The target is Peptidase M15A C-terminal domain-containing protein, from Spirochaetota.

Target sequence: MYIITKEEFELNVDSKYFGFDEVKCKNCCNMFWLTEKSKAFLKILNHFRKSVVKKPVRLTNLYRCPSKNQKIGGSKDSAHLEAIAVDMFCDDLSVDELYRKALKSSLFSGLGVYEEGFIHADIKNRNIFWCSTKKHGVEYFKTGEEALKRFLSEREGK

Starting binder sequence: MRYRLTVRVRRKRLLERFSAAFRREFPDGPTLKAEPADPDDDDDDPGTALMIIDVPEDDELDAQEFAFEIIKLLRPEDPDAILSIEIVRID

Predicted starting complex, target first:
């Protein structure tokens, strides 16, 4: 396990679409948590961008160090603490289109769609699906299709 | 659980200052030990220091949290000096 900076990341991590400045704990420690699992997550995320979305994907955050996670009220079990989760959006897709692509890809075991216009995706082995709206907050579902259906009905005022 | 932390720094000359800063903050805690100098090395070359820690089994804190406490202490001395921390369980 390693806590690394930009120089070490660039020497040791093969990540074509997402550089250190996109995956680090931003506006905090500016470091990355490197494990076999976080390295595998970056490979999965690069594949998702290249072969599933096929358009630029923006990351709002990926790794959150313990201090950052506590400051924003994140769970002690947050997949972001392990650097195996990402919050992302695509300028060329609606948030529901991006969520549907992530869901159909079967690459992720945690998927959330947010009214704020981003999705959460992770590989923390728990198969959990949710949506987040202003009206109801975070709601969990057995399937991603149910989460997406709920999200779309609330956006339409249903 | 016992962990070995290996702190890699940009310049070897920073290790003495970091060891002193760490000892000042944790006088009864573990020691940050610089690795032996290679006689061919420059003080401006990268260097490493070792620390052995014990993390309680109750796991309110893990080795990651402890390593970030080290980073928080040392970065005011030089914000760019720490290149990496390796964390290895040894028991």
């Amino acid at each position: 396990m390693y806590i690394i900076t930009k120089e070490e990341f660039e020497l040791n991590v093969d990540s074509k679409y997402f550089g250190f400045d996109e995956v680090k704990c931003k506006n905090c420690c500016n470091m990355f948590w490197l494990t076999e699992k976080s390295k595998a997550f970056l490979k999965i995320l690069n594949h998702f961008r290249k072969s599933v979305v096929k358009k630029p994907v923006r990351l709002t955050n990926l790794y959150r160090c313990p201090s950052k996670n506590q400051k924003i009220g994140g769970s002690k079990d947050s997949a972001h603490l392990e650097a195996i989760a990402v919050d992302m959006f695509c300028d060329d897709l609606s948030v529901d289109e991006l969520y549907r692509k992530a869901l159909k890809s079967s690459l992720f075991s945690g998927l959330g769609v947010y009214e704020e216009g981003f999705i959460h995706a992770d590989i923390k082995n728990r198969n959990i699906f949710w949506c987040s709206t202003k009206k109801h907050g975070v709601e969990y579902f057995k399937t991603g299709e149910e989460a997406l259906k709920r999200f779309l009905s609330e956006r339409e005022g249903k | 659980m016992r962990y070995r932390l290996t702190v890699r720094v940009r310049r070897k000359r920073l290790l003495e200052r970091f060891s002193a800063a760490f000892r000042r903050e944790f006088p009864d805690g573990p020691t940050l030990k610089a690795e032996p100098a290679d006689p061919d090395d420059d003080d401006d070359d990268p260097g490493t220091a070792l620390m052995i820690i014990d993390v309680p089994e109750d796991d309110e804190l893990d080795a990651q949290e402890f390593a970030f406490e080290i980073i928080k202490l040392l970065r005011p001395e030089d914000p760019d000096a720490i290149l990496s921390i390796e964390i290895v369980r040894i028991d």

All structures and binding outcomes here are computed predictions, with no measurements behind them.

## Design 1

Phe68→Tyr, Arg75→Asp and Ser84→Asp: predicted binding holds steady versus the starting binder, which remains the baseline. On binder helix 2, Phe68 rests against target Ile3, Cys29, Tyr63, Cys65 and Pro66. Tyrosine occupies the same patch and hydrogen-bonds to Tyr63. Binder Asp75 loses arginine's hydrogen bond to the target Cys29 backbone and its contact with Met31. On binder strand 4, Asp84 still meets target Ile4 but sits near the like charge of Glu8. Gains and losses may cancel, or each may be small.

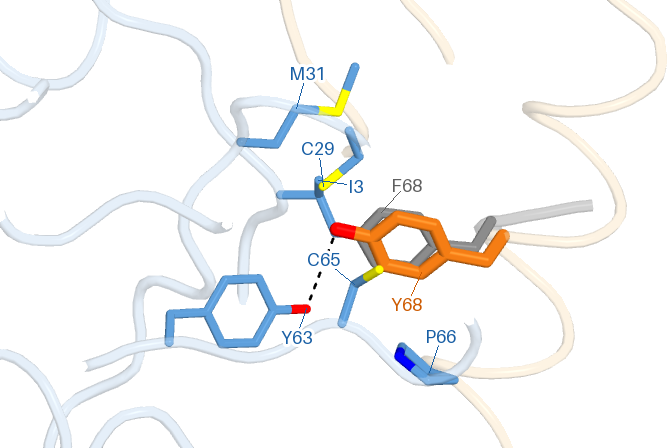
Phe68→Tyr near target Ile3, Tyr63 and Pro66, with the old side chain gray, the new one orange and target residues blue. The close-ups each come from a single predicted structure, whose polar contacts are dashed; the text follows the consensus of the predictions, so the two can differ.

## Design 2

With Arg75→Gln alone, predicted target engagement is comparable to the baseline. Glutamine only grazes target Cys29 and Met31, so the longer arginine's hydrogen bond and packing appear dispensable. The baseline keeps Arg75.

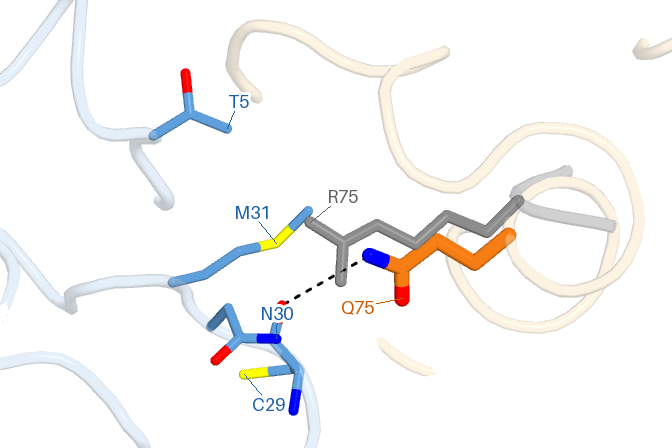
Arg75→Gln beside target Cys29, Asn30 and Met31.

## Design 3

Introduced into this binder, Lys12→Arg is a predicted improvement for binding. Neither side chain makes a lasting target contact from this position on helix 1, so the contacts do not explain the gain. Arg12 enters the baseline.

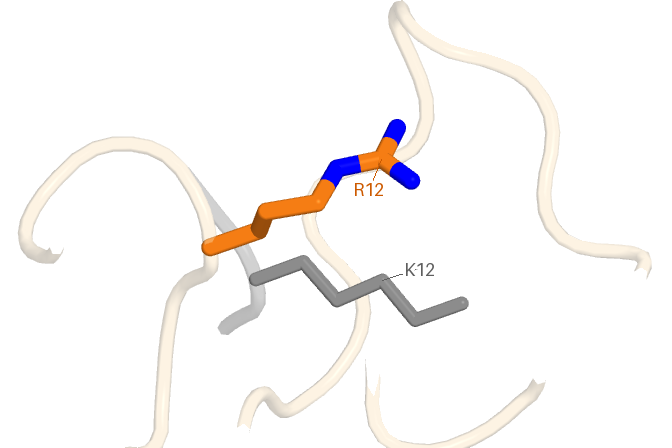
Lys12→Arg, with no target residue near enough to draw.

## Design 4

With Glu60→Ile, Leu61→Val and Phe68→His, affinity is expected to fall sharply. On binder helix 2, Ile60 keeps the contact with target Met1 and adds Trp33, while position 61 remains peripheral. Binder His68 holds target Cys29 and Cys65 but loses Ile3, Tyr63 and Pro66. Binder Tyr3 and Ile87 also lose their packing against target Met1. A smaller, more polar ring may suit the largely hydrophobic patch poorly, though its share is not isolated. The baseline stands.

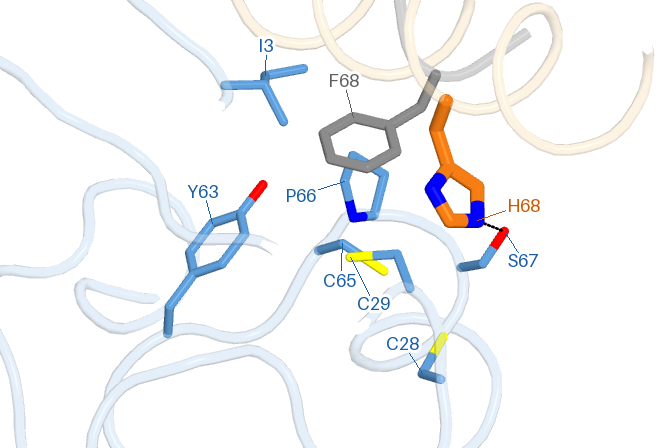
Phe68→His among target Ile3, Cys29, Tyr63, Cys65 and Pro66.

## Design 5

If we introduce Gln64→Asn, the prediction is much looser binding. Gln64, on binder helix 2, lies against target Trp33 and Pro66 and hydrogen-bonds to Tyr63 and the Leu81 backbone. With asparagine, the binder has no reliable placement. The amide survives but is one methylene shorter, which suggests that reach matters here. Gln64 stays.

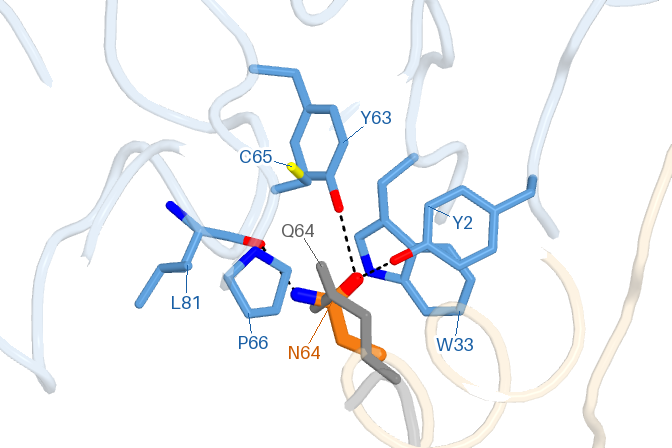
Gln64→Asn near target Trp33, Tyr63, Pro66 and Leu81.

## Design 6

The variant with Tyr3→Leu, Phe68→Ala and Arg75→Glu shows far poorer predicted binding and is dropped. In the baseline, Tyr3 on binder strand 1 touches target Met1, binder Phe68 covers the patch around target Tyr63, and binder Arg75 reaches target Cys29. The variant yields no trustworthy complex. Removing the ring at 68 is a plausible cause, but the other replacements may contribute.

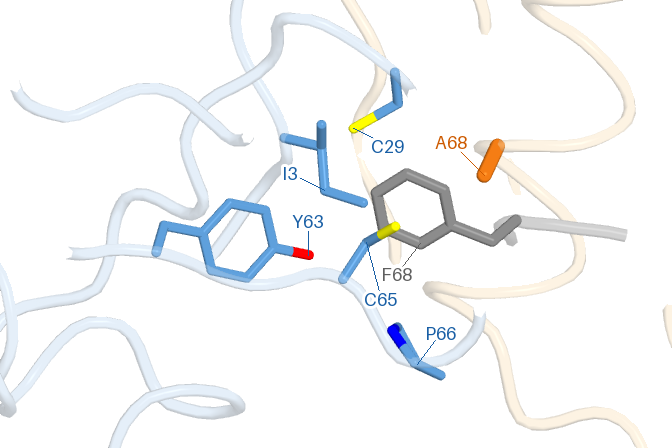
Phe68→Ala facing target Ile3, Cys29, Tyr63, Cys65 and Pro66.

## Design 7

Glu60→Asp and Leu83→Ile: predicted binding improves over the baseline. Binder Asp60 retains the contact with target Met1. On binder strand 4, Ile83 gives up leucine's backbone-to-backbone hydrogen bond with target Thr5, though its backbone still bonds to that residue, and it gains packing against target Glu8. Isoleucine's β-branched shape generally suits strands, but either replacement could be responsible. Both are carried forward.

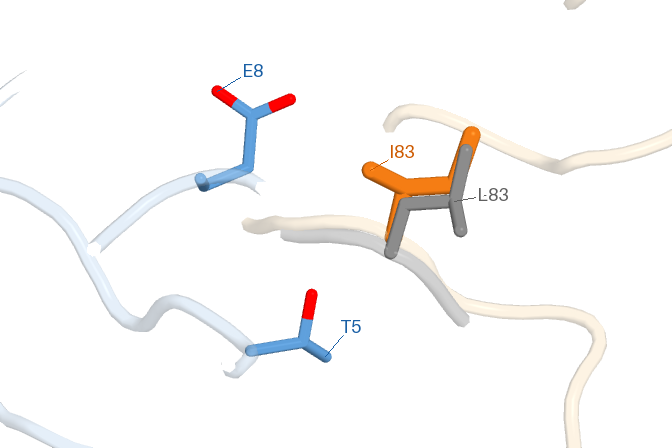
Leu83→Ile beside target Thr5 and Glu8.

## Design 8

Under Gln64→Asn, Glu65→Ala and Ile85→Val, modelled target engagement is reduced relative to the baseline. Binder Asn64 keeps only target Trp33, losing Pro66 and the hydrogen bonds to Tyr63 and Leu81. Binder Ala65 merely brushes target Pro66, where glutamate packed, and binder Tyr3 loses target Met1. Binder Val85 preserves backbone pairing with target Ile3. The shortened amide is the likeliest liability, and nothing is kept.

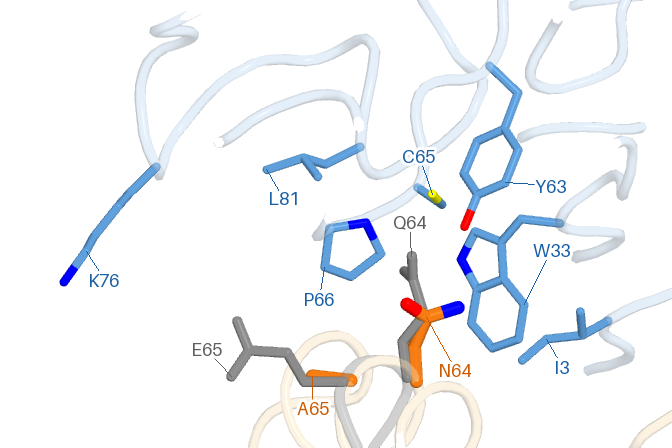
Gln64→Asn and Glu65→Ala near target Trp33, Tyr63, Pro66 and Leu81.

## Design 9

Introduced alone into the current baseline, Gln64→Asn is a large setback for predicted binding. As in design 5, glutamine's packing and hydrogen bonds give way to an uncertain pose, so the replacement is discarded. The contacts do not explain why design 8 suffers less.

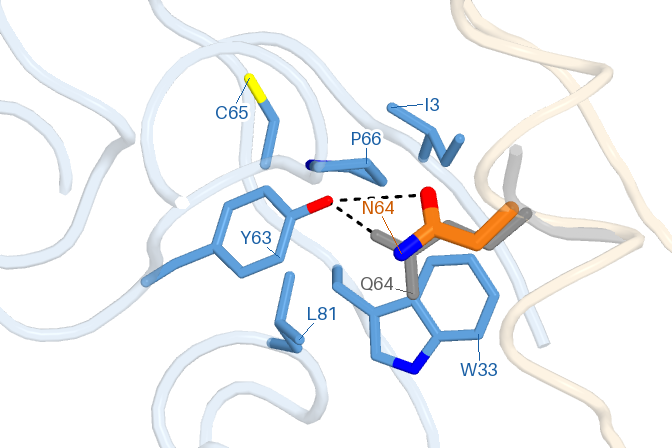
Gln64→Asn with target Ile3, Trp33, Tyr63 and Leu81.

## Design 10

With Arg10→Glu, affinity is expected to decrease. Arg10, in a binder loop, forms a salt bridge with target Glu7, whereas glutamate finds no stable partner. Reversing the charge probably trades attraction for repulsion. Arg10 stays.

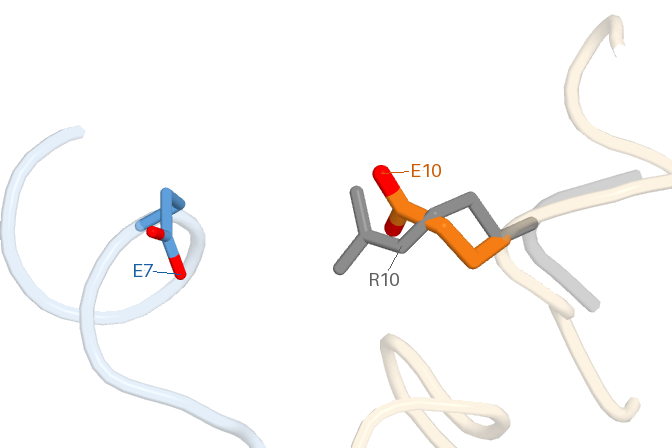
Arg10→Glu opposite target Glu7.

## Design 11

If we introduce Asp60→Leu, Gln64→Met and Ile85→Trp, we see much looser computed binding. The baseline's contacts, including binder Asp60 with target Met1 and binder Ile85 with target Ile3, have no dependable counterpart because the docking is uncertain. Methionine cannot reproduce glutamine's amide hydrogen bonds, and tryptophan may crowd the paired strands, but these effects cannot be separated. The baseline is unchanged.

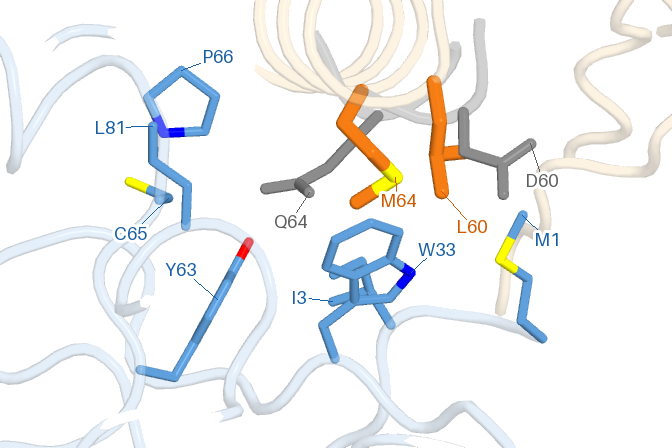
Gln64→Met and Asp60→Leu near target Met1, Trp33, Tyr63 and Leu81.

## Design 12

The Gln64→Arg and Arg75→Asp variant shows far poorer predicted binding and is set aside. No convincing bound arrangement emerges. Since Asp75 is tolerated in design 1, suspicion falls on binder position 64, where a long, charged arginine may not fit glutamine's place against target Trp33 and Pro66.

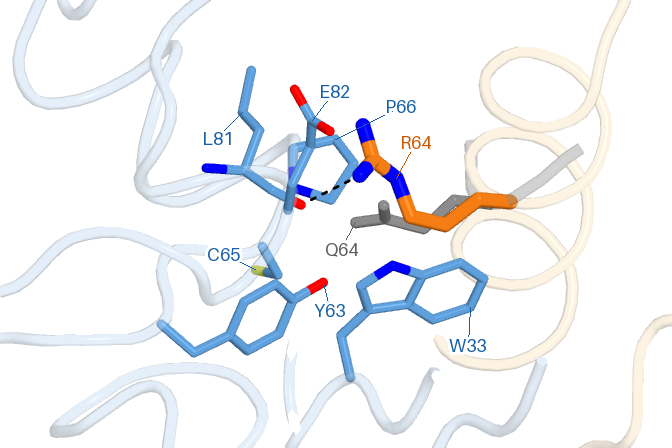
Gln64→Arg near target Trp33, Tyr63, Pro66 and Glu82.

## Design 13

Gln64→Phe: predicted binding deteriorates severely versus the baseline, and the binder cannot be placed with confidence. Phenylalanine offers hydrophobic surface but is bulkier and cannot make glutamine's hydrogen bonds to target Tyr63 and Leu81. Taken with asparagine, methionine and arginine, it suggests that the site needs both glutamine's dimensions and its amide. Gln64 is retained.

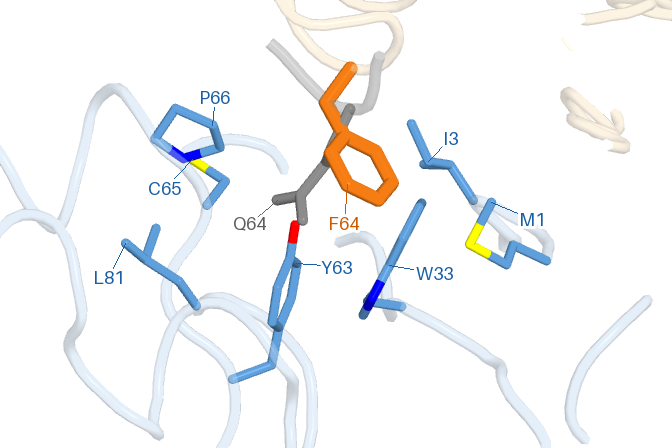
Gln64→Phe, laid onto the baseline's pose, near target Trp33, Tyr63, Pro66 and Leu81.

## Design 14

With Glu65→Arg, Ile85→Val and Glu86→Met, predicted target engagement is improved relative to the baseline. Binder Arg65 leans on target Pro66 as glutamate did. On binder strand 4, Val85 keeps its backbone hydrogen bond with target Ile3 and now also packs against it. Binder Met86 loses a hydrogen bond to target Tyr2 but stays against that residue, a reasonable setting for a flexible nonpolar chain. Better strand packing or less negative charge may help, though no replacement is isolated. All three join the baseline.

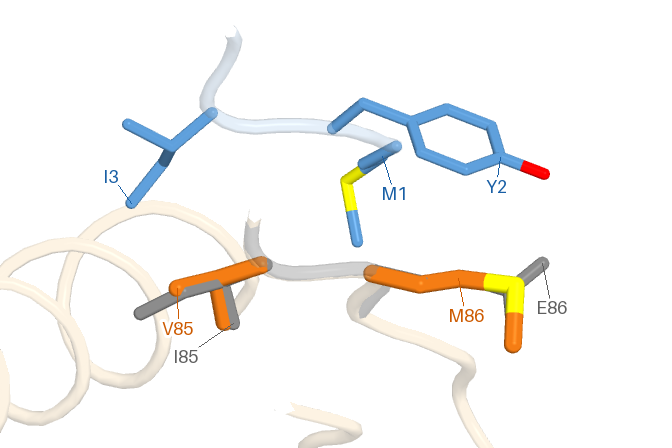
Ile85→Val and Glu86→Met alongside target Met1, Tyr2 and Ile3.

## Design 15

Introduced together, Asp60→Glu, Ala67→Pro and Phe68→Ile are a major setback for predicted binding, leaving no credible pose. Glu60 is tolerated in earlier baselines, which points toward the other replacements. Binder Ala67 only skims target Ile3, but proline there could distort helix 2, while isoleucine lacks the flat ring that covers the patch around target Tyr63. None is adopted.

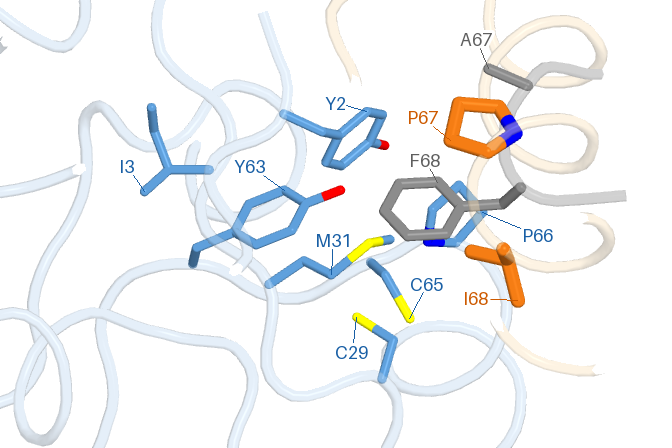
Phe68→Ile and Ala67→Pro near target Ile3, Cys29, Tyr63 and Pro66.

## Design 16

With Arg10→Leu, Asp60→Ser and Ile71→Glu, affinity is expected to drop steeply, and the binder's position is unresolved. Leucine cannot form the salt bridge to target Glu7, and serine offers less surface to target Met1. Ile71, on binder helix 2, normally sits against target Ile3 and Met31, nonpolar neighbours that probably disfavor a carboxylate. Any of these may contribute, and the baseline stands.

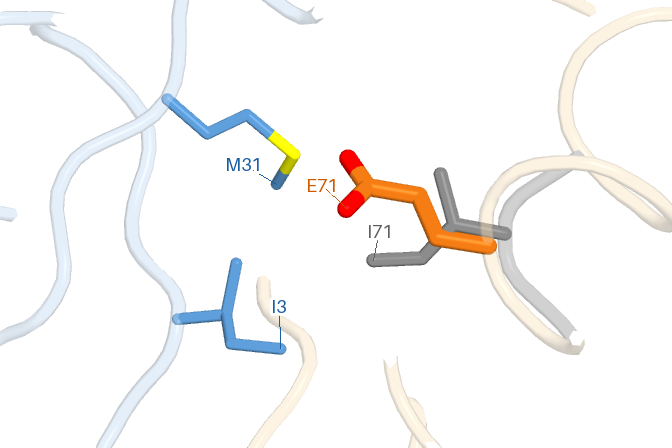
Ile71→Glu, laid onto the baseline's pose, beside target Ile3 and Met31.

## Design 17

If we introduce Tyr3→Trp, Asp60→Tyr and Ile83→Leu, the prediction is looser binding. Binder Trp3 and Tyr60 both keep target Met1, and Tyr60 adds target Trp33. Binder Leu83 regains backbone pairing with target Thr5 but loses Glu8. Elsewhere, target Leu81 loses its packing with binder Leu61 and its hydrogen bond with binder Gln64. The larger rings may nudge helix 2 out of place, although the reversal at 83 could also matter. Nothing is carried forward.

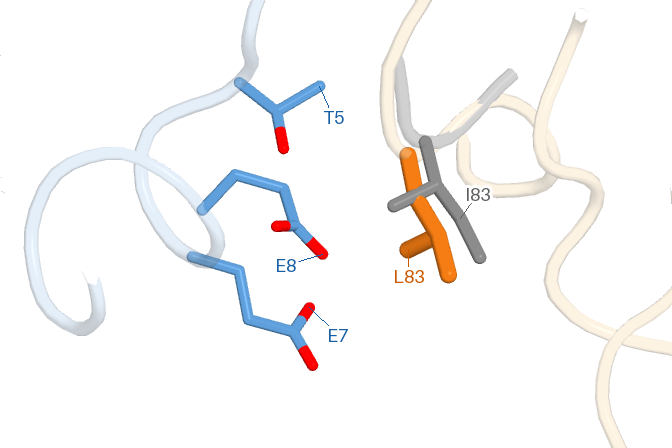
Ile83→Leu beside target Thr5, Glu7 and Glu8.

## Design 18

The Phe68→His and Arg75→Gln variant shows poorer predicted binding and is not kept. Binder His68 retains phenylalanine's partners and hydrogen-bonds to target Tyr63, which also gains packing from binder Gln64. Binder Gln75 loses arginine's hold on target Cys29 and Met31. That replacement is neutral in design 2, so histidine is the likelier cause. Its contacts do not explain the decline, but burying a more polar ring may carry a cost.

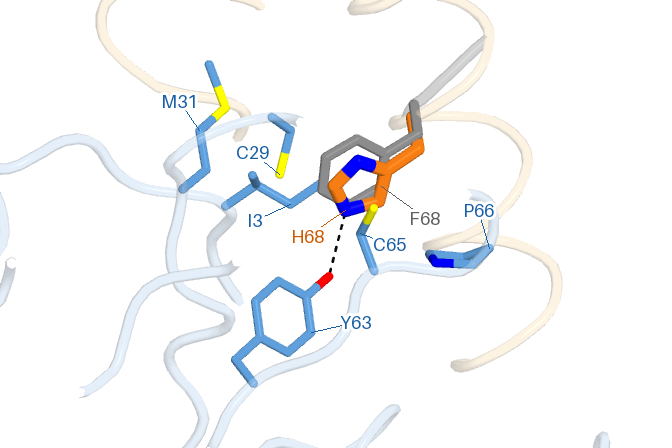
Phe68→His with target Ile3, Cys29, Met31, Tyr63 and Pro66.

## The final design

Design 14 is the best overall, with far better predicted binding than the start and a confidently modelled interface. It carries Lys12→Arg, Glu60→Asp, Glu65→Arg, Leu83→Ile, Ile85→Val and Glu86→Met.

Final binder sequence: MRYRLTVRVRRRRLLERFSAAFRREFPDGPTLKAEPADPDDDDDDPGTALMIIDVPEDDDLDAQRFAFEIIKLLRPEDPDAIISVMIVRID

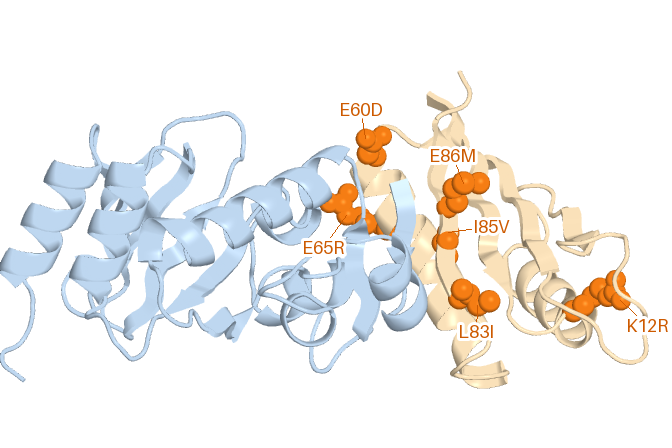
The whole final complex, with the target pale blue, the binder pale orange and side chains that differ from the start as orange spheres.

## What the predictions favor

On binder helix 2, the predictions most clearly favor glutamine at 64, whose amide reaches target Tyr63 and the Leu81 backbone. Binder position 68 does best with a six-membered aromatic ring over target Ile3, Cys29, Tyr63, Cys65 and Pro66: phenylalanine, or apparently tyrosine. A hydrophobic residue at binder 71 seems to suit target Ile3 and Met31, though it is never varied alone, while binder 75 is more forgiving.

Binder strand 4 pairs with the target's N-terminal strand, and the favored version carries nonpolar Ile83, Val85, Met86 and Ile87. Elsewhere on the binder, the predictions favor Arg10 opposite target Glu7, and Arg12 for reasons the contacts leave open. They argue against replacing Gln64, placing histidine or an aliphatic residue at 68, and reversing the charge at 10. Proline at 67, glutamate at 71 and tryptophan at 85 also look worth avoiding, although each appears only alongside other replacements.